Designing an antibody Fv against a TACK group histidine kinase

The target is a histidine kinase from the TACK group of archaea, possibly a single domain of it. Its site combines strands and loops with a short piece of helix.

Target sequence: MSKQLTVGDIMTSPVVTVLFSDPVIAAVNKMITHDIGAVIVMMGGQPAGIITERDILKKIIMEGRDPKKTMCQDIMTKPLVTVESDTPVARALALMKEKDIRRLPVVKMGRLVGIVTEKDIIRKII

Starting Fv: VH: QVQLVQSGAEVKKPGSSVKVSCKASGGNFNIYNFSWVRQAPGQGLEYLGYISLLLGTARYNQKFKGRVTITADKSTSTAYMELSSLRSEDTAVYYCARHDFGYNEANDKLYWGQGTMVTVSS VL: DVVMTQSPLSLPVTLGQPASISCRSSQSLLDKFGTNELYWFQQRPGQSPRRLIYKASNRFSGVPDRFSGSGSGTDFTLKISRVEAEDVGVYYCMQEKGSFDTFGQGTKLEIK

Structure prediction before any mutation:
């Protein structure tokens, strides 16, 4: 039995999150304070969506919406693409390429347990 | 008030299928995880799988080799578990459970249905 | 496949006395963050299972402090400091480290 490197082995935790009902400005503040390009939107204790810096540009700035009056759920990308913690890193990379995404929230039985980035996977295998 | 009400007991022949329902009330059905666990007479607990309605995903215990299917009907707030190609060793009480994730793990809540007895006999 | 083995399978105890249940896993349950993915459940007669302990040693909300968990790696213990009548039932350990959760065989706690 061979042991494959899994996303659970390389994921980071805790994940920076906002609530689905939080104003978008809260997501922006977390991106700035944590120096990160995306936050996970939580609903009912589960990861429901993701907001990226590009989402802010496209859905707030370009559309002239007020980030103080717009809820995270209104602009988040959904349904959220996730991986189970026991997913091999090669399969996670394939999924990232297929979906054109660079970040995957990691779940175990539906609970958000971490996040893995394309960079993190590449660094580990190089 | 959270309630999970399961369908009634069933007697089945080997080779057939059973579909157990679990009607949920309390909270927003569409955002919860529903899992299924069984307990054979005089035996311990065995996990079958789960469905996440929010993520739109289901995952099954490989021990059952594709015999288990877990689905949900949002319009009736009902989760389902179907077990096919029944064998006598599938005789058990089948439970549905709803997992409410808290802010942290200490505050997670797990709500159970009353159980459904499935008897497989020839 | 992570196999969970409990001992004893039957545990008669005098009211007010301590009880101890062992659980051994076929693989280490310690994750990269230094936590053990080991859980304890209680199933009282005629009731659905209820969670007691998460991550080897932490009580879920509402669980009395007479219940405590300990251990690391492959060896874990659930202790009840003073057994009460309502503690009668079957106790299961469960792991969340492997690909899918698995339970021990159960330990039936009875009052002598």
């Amino acid at each position: 039995m061979s042991k494959q490197l899994t996303v659970g082995d390389i994921m980071t935790s805790p994940v920076v999150t906002v609530l689905f009902s939080d104003p978008v400005i809260a997501a922006v503040n977390k991106m700035i304070t944590h120096d990160i390009g995306a936050v996970i939107v939580m609903m009912g204790g589960q990861p429901a969506g993701i907001i990226t810096e590009r989402d802010i540009l496209k859905k707030i700035i370009m559309e002239g919406r007020d980030p103080k009056k717009t809820m995270c759920q209104d602009i988040m990308t959904k349904p959220l693409v996730t991986v189970e913690s026991d997913t091999p890193v090669a399969r996670a990379l394939a999924l990232m390429k297929e979906k054109d995404i660079r970040r995957l929230p990691v779940v175990k039985m539906g609970r958000l347990v971490g996040i893995v980035t394309e960079k993190d996977i590449i660094r580990k295998i190089i | 008030q959270v309630q999970l009400v399961q369908s009634g007991a069933e007697v089945k022949k080997p080779g057939s299928s059973v579909k157990v329902s679990c009607k949920a009330s309390g909270g927003n059905f569409n955002i919860y995880n529903f899992s299924w666990v069984r307990q054979a007479p005089g035996q311990g607990l065995e996990y079958l799988g789960y469905i996440s309605l929010l993520l739109g995903t289901a995952r099954y215990n490989q021990k059952f080799k594709g015999r288990v299917t877990i689905t949900a009907d949002k319009s009736t707030s009902t989760a389902y578990m179907e077990l096919s190609s029944l064998r006598s060793e599938d005789t058990a009480v089948y439970y549905c459970a709803r997992h409410d994730f808290g802010y942290n793990e200490a505050n997670d809540k797990l709500y159970w249905g009353q159980g459904t007895m499935v008897t497989v006999s020839s | 496949d992570v196999v969970m083995t409990q001992s004893p399978l039957s545990l008669p105890v005098t009211l007010g006395q301590p009880a101890s249940i062992s659980c051994r896993s076929s693989q280490s349950l310690l994750d990269k963050f230094g936590t053990n993915e080991l859980y304890w459940f209680q199933q009282r007669p005629g009731q659905s299972p209820r969670r007691l302990i998460y991550k080897a040693s932490n009580r879920f909300s509402g669980v009395p402090d007479r219940f405590s968990g300990s251990g690391s790696g492959t060896d874990f213990t659930l202790k009840i400091s003073r057994v009460e009548a309502e503690d009668v039932g079957v106790y299961y350990c469960m792991q969340e480290k492997g690909s899918f959760d698995t339970f021990g065989q159960g330990t039936k706690l009875e009052i002598k």

The site comprises G8 to S13, T17, M43 to A48, L80, T82, E84, D86 and V107 to R111. Target residues have no prefix, while the binder's heavy and light chains take H: and L:, each numbered sequentially rather than by an antibody scheme. All structures and shifts in binding described here are computational predictions, not observations. Each candidate makes one change to the working design, the best so far.

1. With H:F101D, predicted binding suffers badly. The phenylalanine in CDR-H3 lies against G45, Q46, G110 and R111, whereas the aspartate variant cannot be placed reliably on the target. A short, charged side chain probably cannot replace the ring's broad surface, even with R111 nearby. The change is dropped.

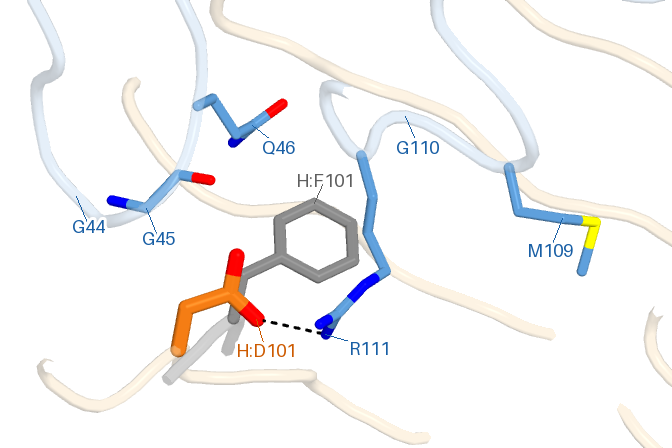
H:F101D, with the old side chain in gray, the new one in orange and target residues including G45, Q46, G110 and R111 in blue. Here and below, any dashes link polar atoms that lie close in one sampled model; the description keeps to bonds found in a majority of the models.

2. H:I31N leaves predicted binding essentially unchanged. In CDR-H1, asparagine rests against M43 as isoleucine does and keeps the hydrogen bond from its backbone to Q46, which should need no particular side chain. Elsewhere, the H:G102 backbone gains a hydrogen bond to R111 and L:F100 loses contact with M109. Isoleucine stays.

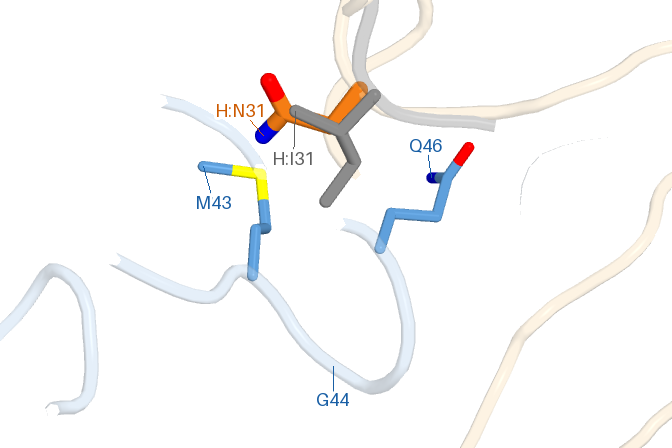
H:I31N beside target residues M43, G44 and Q46.

3. Given L:S99D, computed binding drops sharply. The serine in CDR-L3 hydrogen-bonds to D86, and with aspartate no dependable arrangement of the complex emerges. Repulsion between neighboring carboxylates is a likely cause. The working design keeps serine.

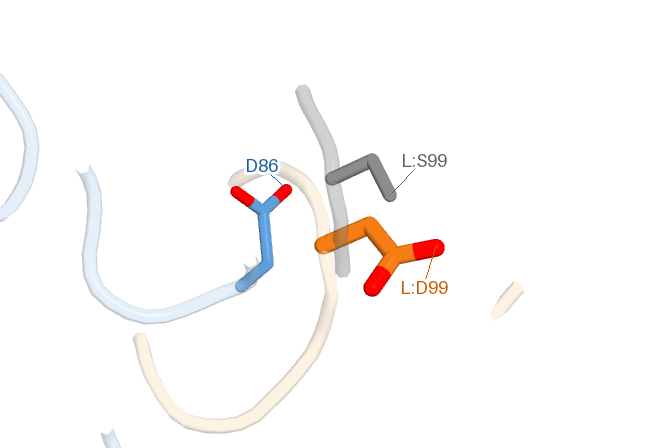
L:S99D with target residue D86.

4. Upon H:L54W, the complex is predicted to form about as readily. The leucine in CDR-H2 sits against Q46 and A48. Tryptophan keeps both, reaches M43 and hydrogen-bonds to the P47 backbone. H:L55 also meets V107 and the H:G102 backbone bonds to R111, but H:F101 loses Q46, which may offset the additions. The change is not kept.

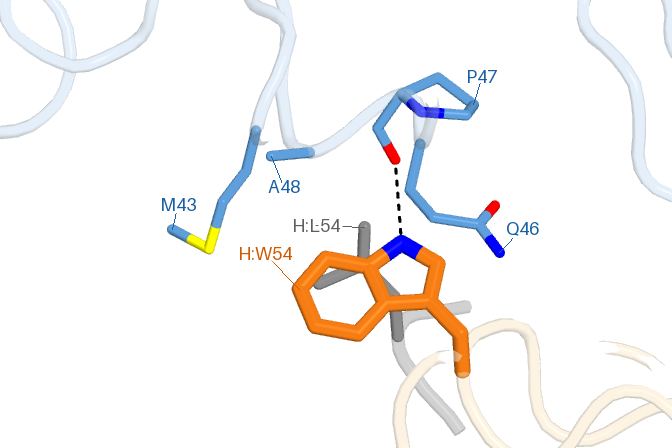
H:L54W among target residues M43, Q46, P47 and A48.

5. For the L:F100M variant, the modelled result is parity in binding with the working design. The phenylalanine in CDR-L3 touches M109, while methionine finds no lasting partner. The bond from L:S99 to D86 also goes, but L:K32 adds contacts with I10 and M11, and L:F33 with T12. The ring appears dispensable, though it stays.

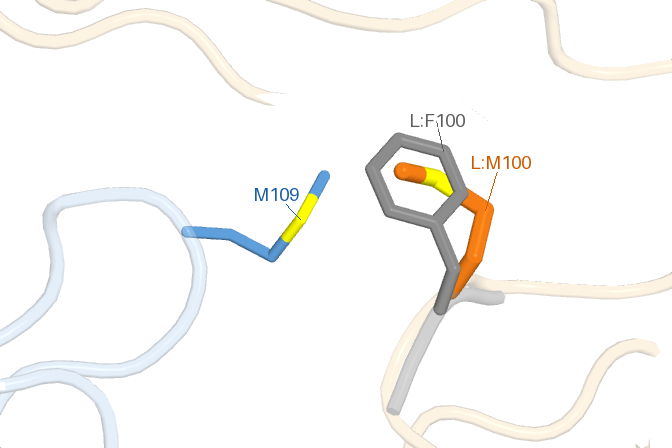
L:F100M with target residue M109.

6. Set against the working design, the H:E105R variant is about indistinguishable in predicted binding. The glutamate in CDR-H3 only grazes R111. Arginine lies against it, so the added contact may be cancelled by like charges. Meanwhile H:Y50 bonds to the G110 backbone, and K108 trades a hydrogen bond with the L:E96 backbone for a salt bridge with L:D101. The change is set aside.

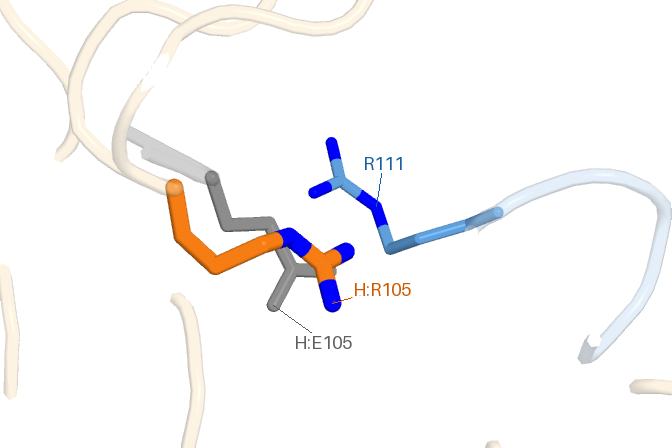
H:E105R with target residue R111.

7. With H:I31M, predicted binding is largely unaffected. Methionine preserves the M43 contact and the backbone bond to Q46, with the same shifts at H:G102 and L:F100 as in candidate 2. Three different side chains fare alike, suggesting a tolerant position. Isoleucine is retained.

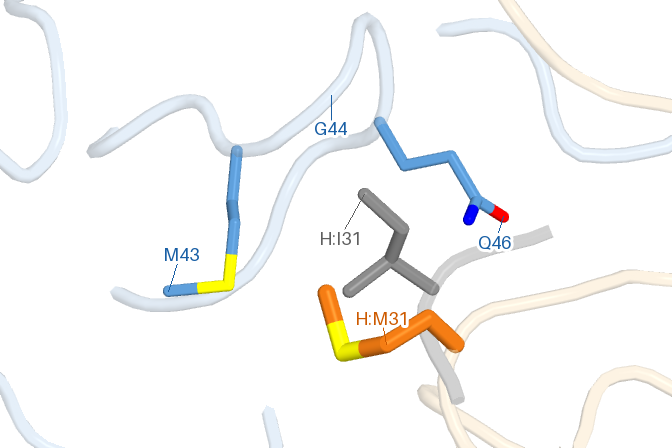
H:I31M beside target residues M43, G44 and Q46.

8. H:S52L leaves computed binding about where it is. The serine in CDR-H2 hardly reaches Q46, whereas leucine settles against M109 and G110. L:F100 loses M109 at the same time, so one nonpolar contact may simply replace another. Serine stays.

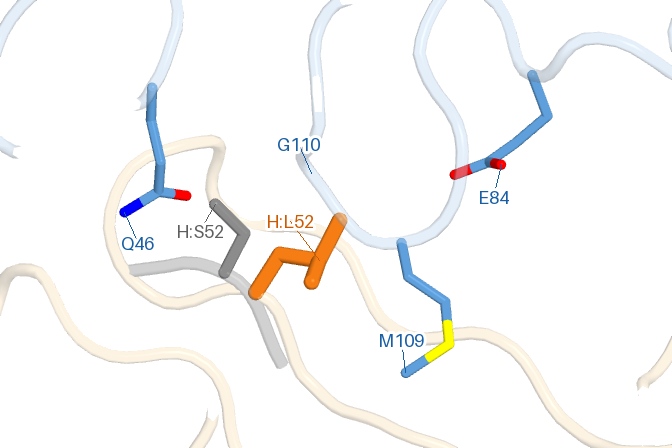
H:S52L among target residues Q46, E84, M109 and G110.

9. Given L:K32T, predicted binding falls steeply. The lysine in CDR-L1 lies along D9 and hydrogen-bonds to the backbone of D9 and M11. The threonine variant has no trustworthy placement on the target, plausibly because its short, branched side chain cannot reach that backbone. The change is discarded.

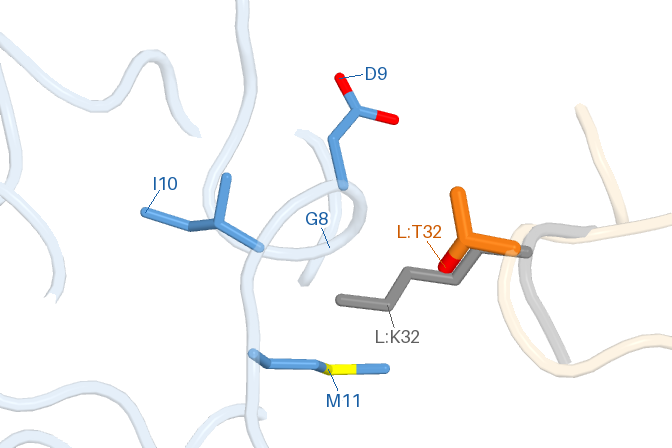
L:K32T beside target residues G8, D9, I10 and M11.

10. Upon L:K32Q, the complex is expected to form about as readily. Glutamine still lies along D9 and bonds to the backbone of G8 and D9, in place of D9 and M11. Taken with threonine, this suggests that reach and hydrogen-bond donation matter more here than positive charge. Lysine remains.

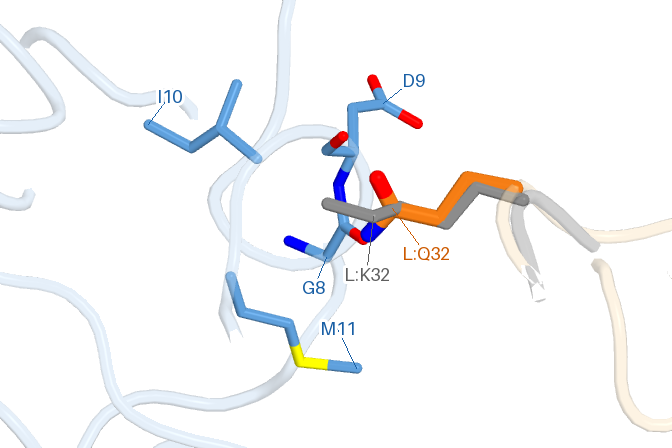
L:K32Q beside target residues G8, D9, I10 and M11.

11. For the H:F101Y variant, the predicted result is a gain in binding over the working design. The ring still covers Q46, G110 and R111, though no longer G45, and tyrosine adds a hydrogen bond to the M109 backbone. L:K32 also gains one to the I10 backbone. Unlike aspartate, tyrosine supplies a polar group while preserving the aromatic surface, which probably explains the gain. The change is carried forward.

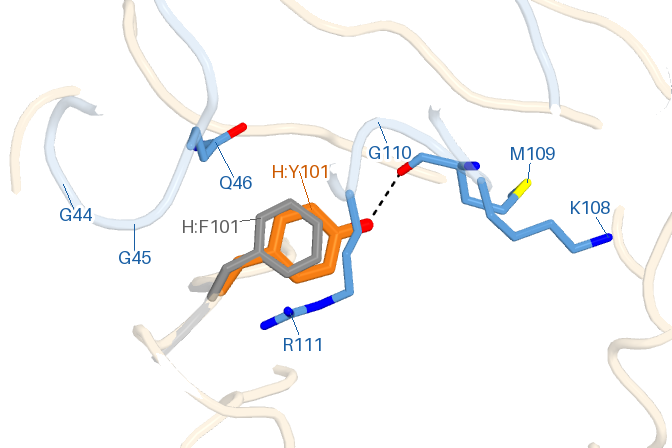
H:F101Y among target residues including G45, Q46, M109, G110 and R111.

12. Set against the working design, the H:Y50I variant is far inferior in modelled binding. The tyrosine in CDR-H2 hydrogen-bonds to E84 and presses against E84, M109 and G110. With isoleucine, the Fv's position on the target becomes uncertain. Losing both the hydroxyl and the ring is the likely cause, though their shares cannot be separated. Tyrosine stays.

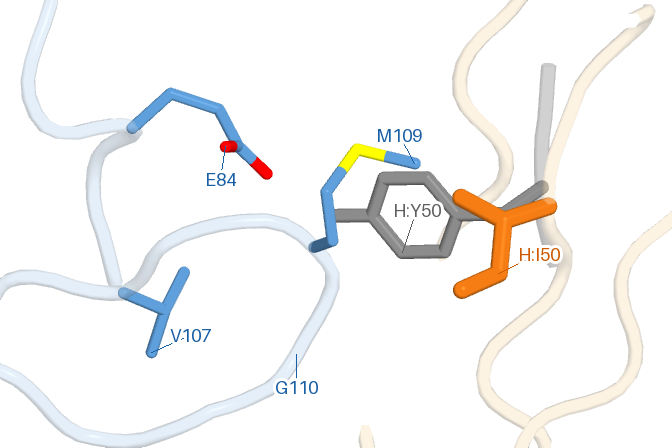
H:Y50I among target residues E84, V107, M109 and G110.

13. With H:G102S, predicted binding improves. The glycine in CDR-H3 only brushes G45 and R111, while serine hydrogen-bonds to R111 through its backbone. Neighboring H:Y101 gains contact with M109 and a backbone-to-backbone bond with G45, and L:K32 loses its bond to I10. The R111 bond also appears in candidates 2, 4 and 7 without benefit, so serine may help more by steadying the loop, being less flexible than glycine. The change joins the working design.

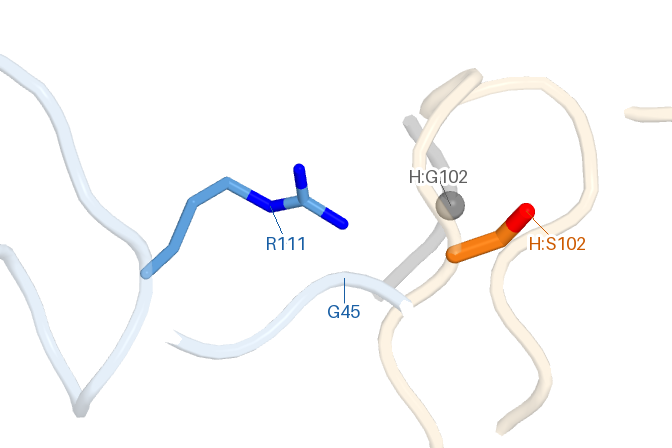
H:G102S beside target residues G45 and R111.

14. L:E37D leaves predicted binding much the same. The glutamate in CDR-L1 has no persistent target contact, and the shorter aspartate forms a salt bridge with K108. The pairing may only repay the cost of drawing both charges away from water. The change is not adopted.

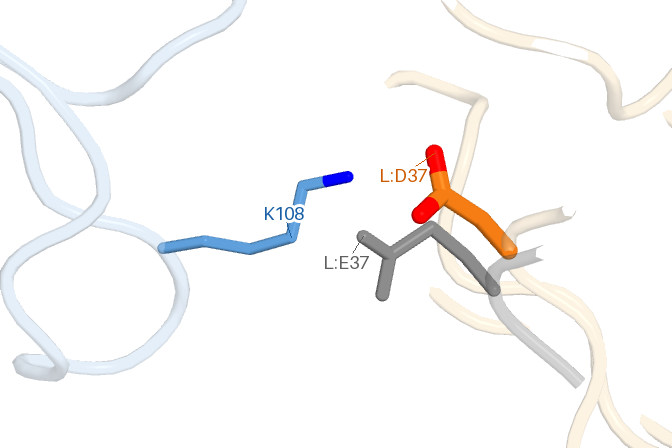
L:E37D with target residue K108.

15. Given H:N33V, computed binding rises. The asparagine in CDR-H1 hydrogen-bonds to the M109 backbone, whereas valine only skims Q46, M109 and G110. The contacts do not explain the gain. One possibility is that asparagine is redundant once H:Y101 also bonds to that backbone. The change is kept.

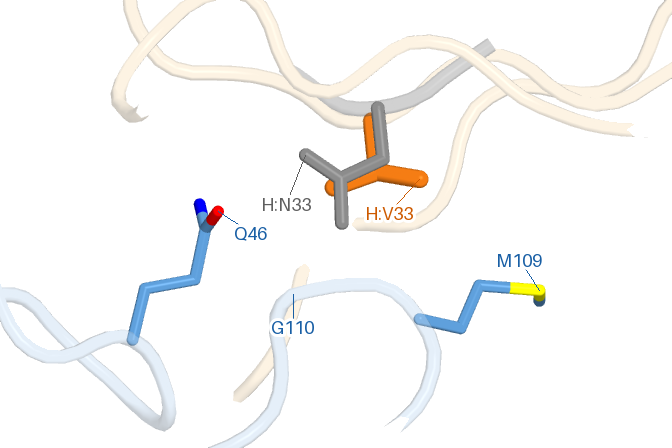
H:N33V beside target residues Q46, M109 and G110.

The best design overall is H:N33V/H:F101Y/H:G102S, with the light chain unchanged. It is predicted to bind far better than the starting Fv, and its interface is modelled with confidence.

Final Fv: VH: QVQLVQSGAEVKKPGSSVKVSCKASGGNFNIYVFSWVRQAPGQGLEYLGYISLLLGTARYNQKFKGRVTITADKSTSTAYMELSSLRSEDTAVYYCARHDYSYNEANDKLYWGQGTMVTVSS VL: DVVMTQSPLSLPVTLGQPASISCRSSQSLLDKFGTNELYWFQQRPGQSPRRLIYKASNRFSGVPDRFSGSGSGTDFTLKISRVEAEDVGVYYCMQEKGSFDTFGQGTKLEIK

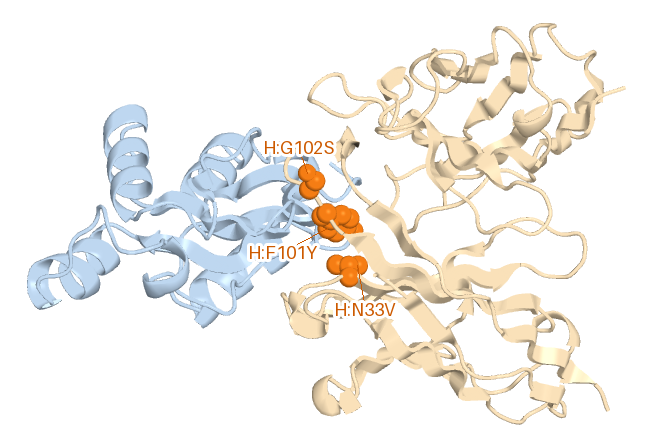
The whole final complex, with the target in pale blue, the binder in pale orange and the side chains of H:N33V/H:F101Y/H:G102S as orange spheres.

The predictions favor a binder that grips the target's G45 and Q46 together with its M109 to R111 stretch. They prefer an aromatic ring with a hydroxyl at H:101, serine over glycine at H:102 and, with those in place, valine over asparagine at H:33. They also favor tyrosine at H:50 against E84 and M109, a long hydrogen-bond donor such as lysine or glutamine at L:32 for the backbone around D9, and an uncharged serine at L:99 beside D86. Salt bridges from H:R59 to E84 and D86 and from H:D108 to R111 persist, as does packing by H:Y47, H:L55 and L:F33, but none of these positions is tested.

The changes to avoid, by prediction, are aspartate at H:101 or L:99 and short, branched replacements such as isoleucine at H:50 or threonine at L:32. Positions H:31, H:52, H:54, H:105, L:37 and L:100 tolerate the changes tried without benefiting, so an extra contact alone is no reason to expect tighter binding.